# Cytochrome c and a Helical Minibinder: Reading the Interface

The surface the binder covers on cytochrome c is mostly helical, with greasy side chains set among lysines and a few acidic and polar residues. A good partner has to satisfy both characters at once.

Target, cytochrome c: MKLAIFALTIAATTVSIPLQSVAADDPILTRQALMKSVGAATKAAGAIVKGEAEYDAVTAELTMRVMHGAAVGFSHYFPEGSDTGHKNEASPEIWKDMTGFIAARDKFKDDSAAAIGNASKGADEFKQAFLSVVANCKSCHEKYRVKK

Starting binder, 72 residues: MDLSGYDLTPEQAAITQKVIDAVFEHGDDADLSDWTEEEKFYFMAGMRAVKEKGATPEQVADMLAFLHDLLN

Two binder helices do the work. On helix 2, E37 forms a salt bridge with target K127, E38 lies on target K50, F41 packs among target V49, K127, F130 and L131, and R48 hydrogen-bonds to target Q128 and S132. On helix 3, D62 pairs with target K138, F66 packs on target C137 and K138, and L71 covers target K50 and F130. Every structure and every verdict here is computed, from how a structure prediction model scored the interface; nothing is measured. The starting binder is the first incumbent.

## Helix 3 at F66 and L71, with its neighbors

Q: Would E38Q with F66Y likely compromise the hold of the binder on the target?

A: Yes, severely, by prediction, so the incumbent stays. E38 shares a backbone-to-backbone hydrogen bond with target K50 and packs on it; Q38 keeps only the packing. Y66 still touches target C137 and K138, as F66 does. Losing a negative charge beside K50 may contribute, but the two mutations cannot be separated.

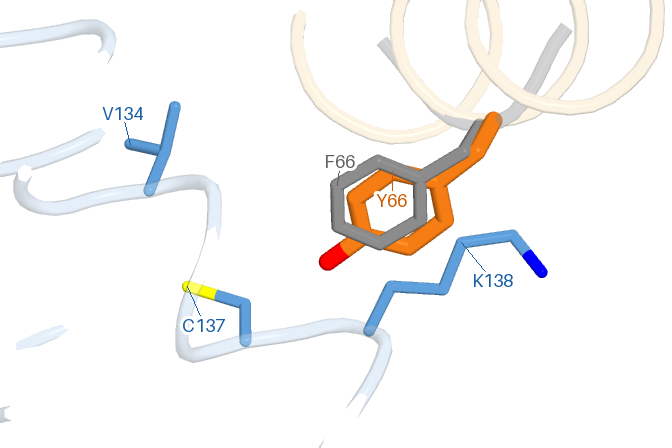
F66Y, with target residues V134, C137 and K138; the old side chain is gray, the new one orange and the target blue. These views use one predicted model apiece and draw its polar contacts as dashes; the text goes by what most predictions agree on, which may be fewer bonds.

Q: Would ordering R48Y, F66L and L71F together give me a better binder than I have now?

A: No, a far worse one is predicted, and the incumbent stays. Y48 still packs on target L131 and S132 but loses the hydrogen bonds to Q128 and S132. L66 drops C137 and keeps K138. F71 reaches G46 as well as K50 and F130, yet its backbone hydrogen bond to K50 is gone, as are the hydrogen bonds to K50 from E38 and N72. The added packing probably does not repay those polar losses.

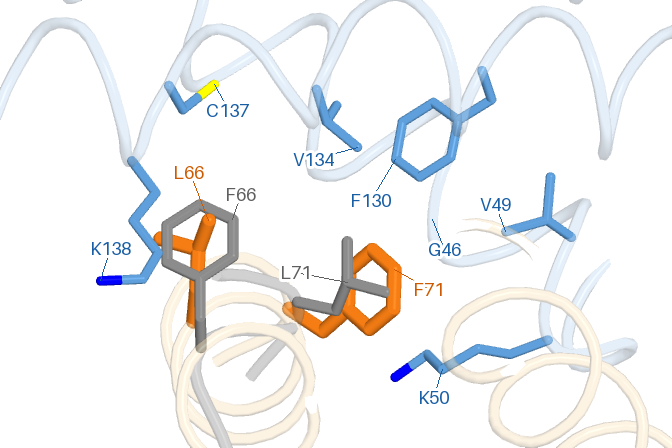
L71F and F66L, with target residues G46, V49, K50, F130, V134, C137 and K138.

Q: I need a binder at least as good as the incumbent. Does the variant with F66Y and L71A clear that bar?

A: No, it is predicted to fall far short, and the incumbent stays. The model settles on no dependable placement, so the new contacts cannot be read. What is at stake is F66's packing on target C137 and K138, and L71's on K50 and F130. Alanine is probably too small to replace leucine there.

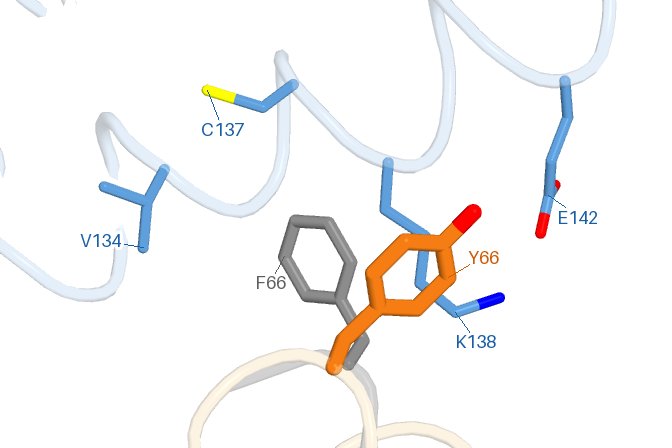
F66Y laid onto the earlier design's pose, with target residues V134, C137, K138 and E142.

## Helix 2 beside K50 and L131, facing helix 3

Q: Would Y42E, A45V and L71V together likely compromise the hold?

A: Yes, and by a wide margin in the prediction; the incumbent stays. Y42 only grazes target K50, A45 packs on target L131, and L71 covers K50 and F130. No reliable pose emerges for the variant, so its contacts stay unknown. Valine's extra bulk at position 45 may crowd L131, though any of the three mutations could be responsible.

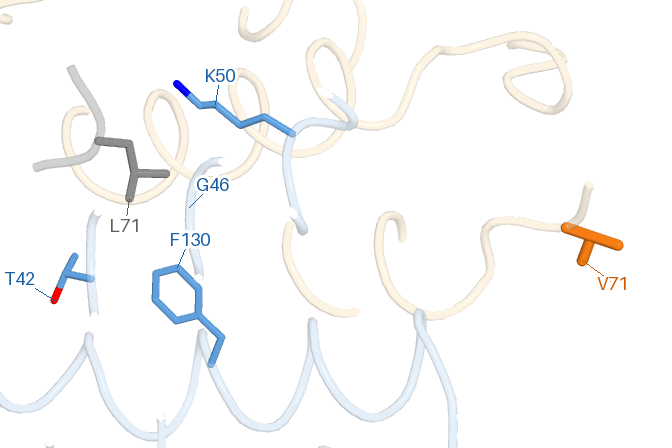
L71V laid onto the earlier design's pose, with target residues T42, G46, K50 and F130.

Q: Would ordering E38D, Y42S and L67N give me a better binder than I have now?

A: No, the prediction is a much worse binder, and the incumbent stays. E38 and Y42 both sit near target K50, while L67 lightly touches target L131 and V134. Again the binder's placement is too uncertain to read. Polar asparagine is probably a poor match for the greasy pair L131 and V134.

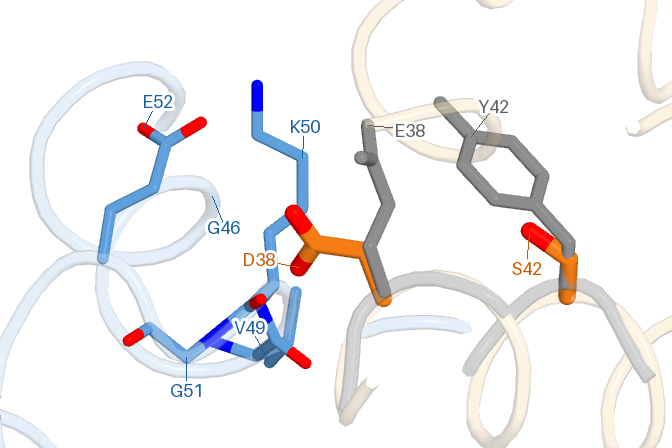
E38D and Y42S laid onto the earlier design's pose, with target residues G46, V49, K50, G51 and E52.

Q: I need at least the incumbent's quality. Does the variant with F66I, L67I and L71F clear that bar?

A: No, it is expected to miss by a long way, so the incumbent stays. All three mutations are greasy for greasy, on the helix 3 face that meets target K50, F130, L131, C137 and K138. The model gives no trustworthy docked arrangement. One possible factor is that isoleucine lacks the aromatic ring F66 lays on C137 and K138.

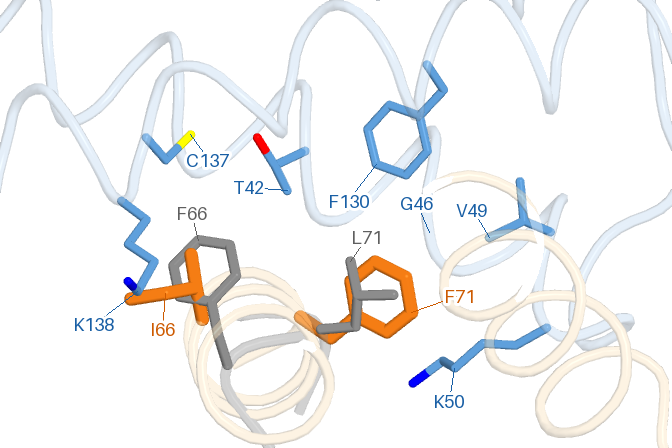
L71F and F66I, with target residues T42, G46, V49, K50, F130, C137 and K138.

## Position 48, near Q128, L131 and S132

Q: Would D7G with R48K likely compromise the hold?

A: Unlikely; the hold is predicted to tighten, and this variant becomes the new incumbent. D7, in a loop, has no steady target contact, and neither does G7. K48 keeps the positive charge, the packing on target L131 and a hydrogen bond to S132, but loses the one to Q128. The contacts do not explain the gain, and neither mutation can claim it alone.

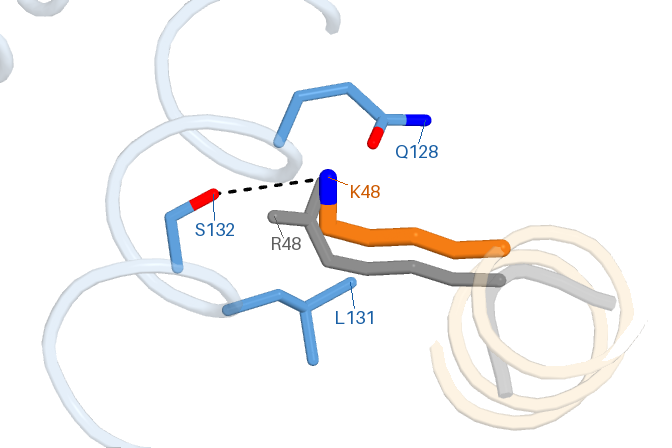
R48K, with target residues Q128, L131 and S132.

Q: Would ordering E37Q, E38V and K48M give me a better binder than I have now?

A: No, a worse binder is predicted, and the incumbent stays. Q37 loses the salt bridge with target K127 and its packing on G51, leaving only faint contacts. V38 packs on K50 without the backbone hydrogen bond. M48 packs on Q128 and L131 but gives up the hydrogen bond to S132, and N72 loses its own to K50. Neutral glutamine cannot pair with K127 as glutamate does, which probably costs something.

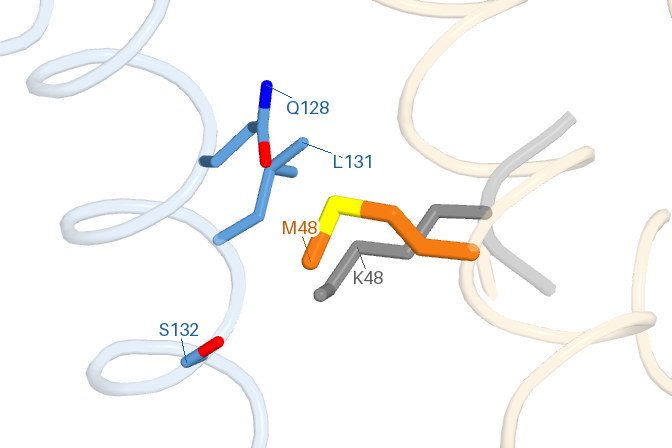
K48M, with target residues Q128, L131 and S132.

## From K50 across to C137 and K138

Q: I need a binder at least as good as the incumbent. Does the variant with F66E and L71Y clear that bar?

A: No, it falls far short in the prediction, and the incumbent stays. E66 still packs on target K138 but loses C137. Y71 spreads over T42, K43, G46, K50 and F130, yet its backbone hydrogen bond to K50 disappears, and so does K48's hydrogen bond to S132. A charged side chain probably cannot replace the greasy packing of F66, even beside a lysine.

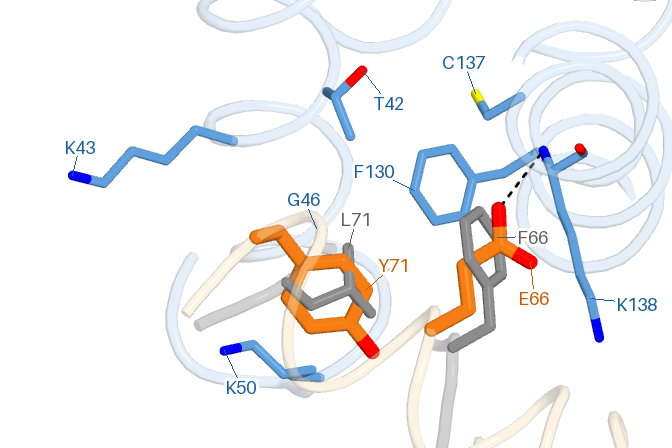
L71Y and F66E, with target residues T42, K43, G46, K50, F130, C137 and K138.

Q: Would E38D with A45L likely compromise the hold?

A: Yes, heavily, according to the model, and the incumbent stays. E38 bonds to and packs on target K50, and A45 packs on target L131. The variant's pose is too unsure to show what replaces those contacts. Leucine is much larger than alanine and may crowd L131, but D38 could matter too.

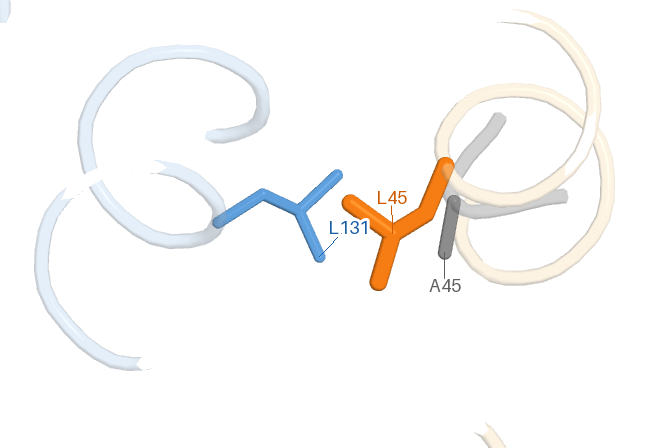
A45L laid onto the earlier design's pose, with target residue L131.

Q: Would ordering L8F, I20L and F66W give me a better binder than I have now?

A: No, a far worse binder is predicted, so the incumbent stays. Positions 8 and 20 have no steady target contact before or after. W66 keeps target C137 and K138 and adds V134, but the whole binder shifts on the surface. Tryptophan's larger ring system may not fit without that movement.

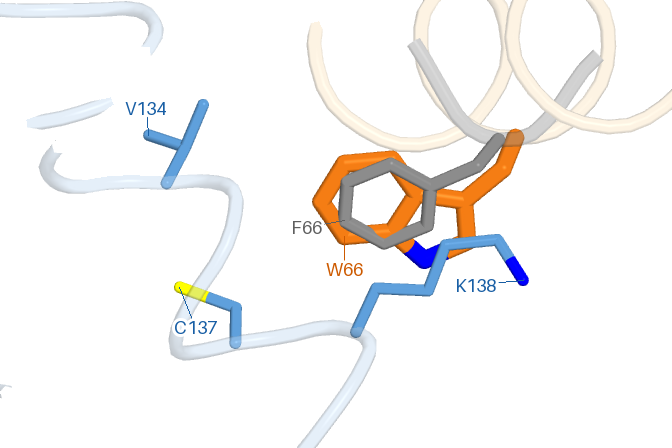
F66W, with target residues V134, C137 and K138.

Q: I need at least the incumbent's quality. Does the variant with K48Q and F66Y clear that bar?

A: No, it is predicted to fall short, and the incumbent stays. Q48 still packs on target L131 but loses the hydrogen bond to S132. Y66 keeps C137 and K138 and gains a hydrogen bond to the backbone of K138, while L67 loses its packing on L131. The new bond probably does not make up for the losses.

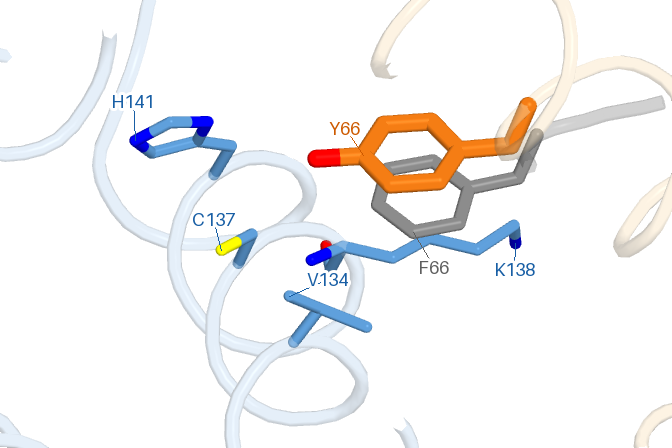
F66Y, with target residues V134, C137, K138 and H141.

Q: Would L67G, L70I and N72K together likely compromise the hold?

A: Yes, very much so by prediction, and the incumbent stays. L67 packs on target L131, L70 on T42 and V134, and N72 hydrogen-bonds to K50. No settled pose shows what becomes of them. K72 would bring a positive charge towards K50, which probably repels it.

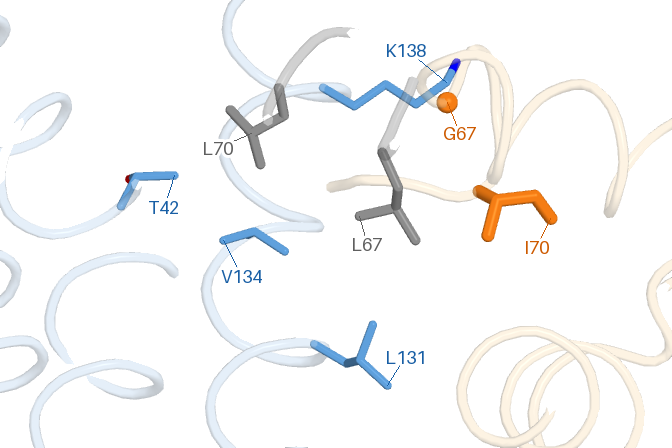
L70I and L67G laid onto the earlier design's pose, with target residues T42, L131, V134 and K138.

## Charged and greasy contacts around K127, F130 and K138

Q: Would ordering E37K with F41L give me a better binder than I have now?

A: No, the model expects a far worse one, and the incumbent stays. E37 pairs with target K127, and F41 packs among V49, K127, F130 and L131. The variant's placement is unresolved. Reversing the charge at position 37 probably turns attraction to K127 into repulsion, though F41L may share the blame.

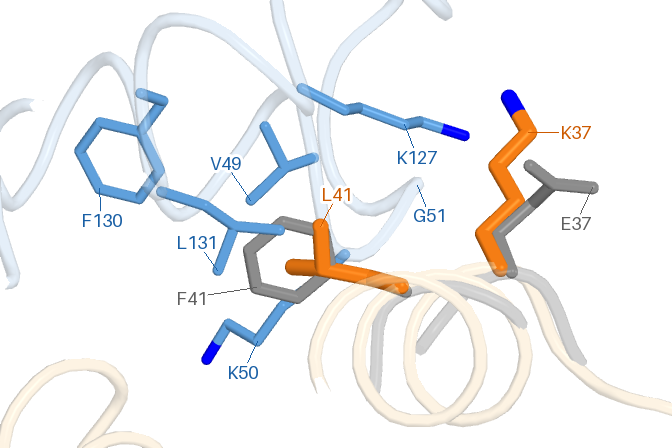
F41L and E37K laid onto the earlier design's pose, with target residues V49, K50, G51, K127, F130 and L131.

Q: I need a binder at least as good as the incumbent. Does the variant with Q17R, A61V and M63D clear that bar?

A: Yes, and it is predicted to surpass it, becoming the new incumbent. Positions 17 and 61 have no steady target contact before or after. M63 has none either, but D63 forms a salt bridge with target K138, beside the one from D62. That added attraction of opposite charges is a likely reason, though the other two mutations are not ruled out.

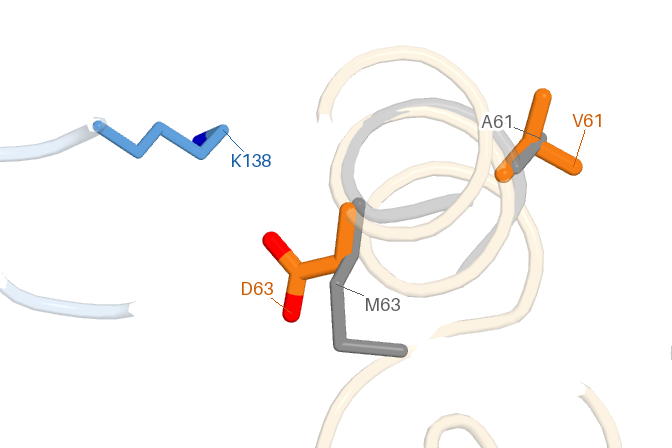
M63D and A61V, with target residue K138.

Q: Would F41L with M44F likely compromise the hold?

A: Yes, likely compromising it, in the model's view, so the incumbent stays. L41 keeps target V49, K127 and L131 but loses F130. F44 keeps K127 and Q128, gains D124 and loses L131. E37 now lies near D124, a like charge, and K48 no longer packs on S132. The lost greasy contacts with F130 and L131 probably weigh most.

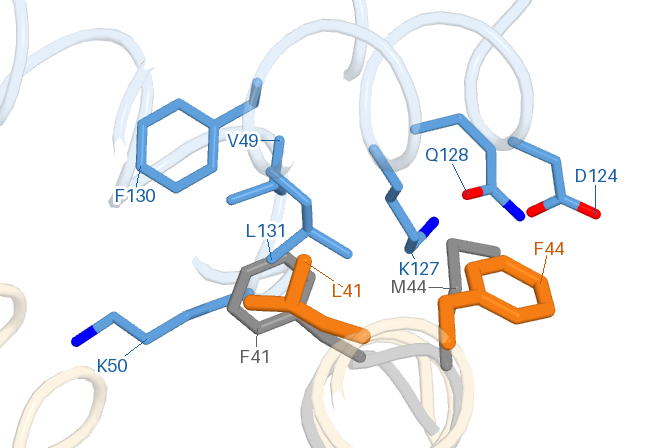
F41L and M44F, with target residues V49, K50, D124, K127, Q128, F130 and L131.

## The best design and what the target wants

The overall best is the incumbent carrying D7G, Q17R, R48K, A61V and M63D, predicted to be far better than the starting binder.

Best design: MDLSGYGLTPEQAAITRKVIDAVFEHGDDADLSDWTEEEKFYFMAGMKAVKEKGATPEQVVDDLAFLHDLLN

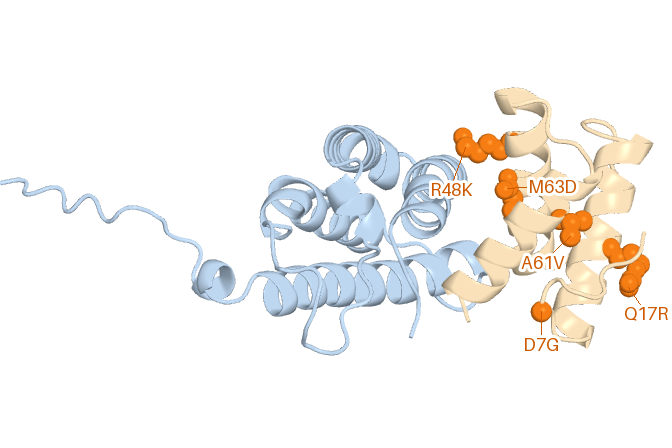
The whole final complex, target pale blue and binder pale orange, with the side chains that differ from the start as orange spheres.

The predictions favor a binder that puts acids against this target's lysines. Glutamate at 37 pairs with K127, and aspartates at 62 and 63 pair with K138. Both replacements of E37, one neutral and one positive, sit in losing variants. E38 beside K50 also looks worth keeping, since glutamine, valine and the shorter aspartate all lose there, always in company.

Between the charges, the target wants well-sized greasy side chains. F41 serves V49, F130 and L131, and F66 serves C137 and K138. No replacement of F66 wins, whether tyrosine, leucine, isoleucine, glutamate or tryptophan, though none is tried alone. L71 suits K50 and F130, and both smaller and larger substitutes lose. L67 and L70 are best left as leucine, on thinner evidence.

Next to L131, position 45 seems to want something as small as alanine. Position 48 favors a positive, hydrogen-bonding side chain near Q128 and S132: lysine is in the best design, while tyrosine, methionine and glutamine all appear in losing variants. The patterns to avoid are positive charge facing K50 or K127, polar groups facing L131 and V134, and extra packing bought with lost hydrogen bonds. Because every variant combines mutations, these remain leanings rather than proofs.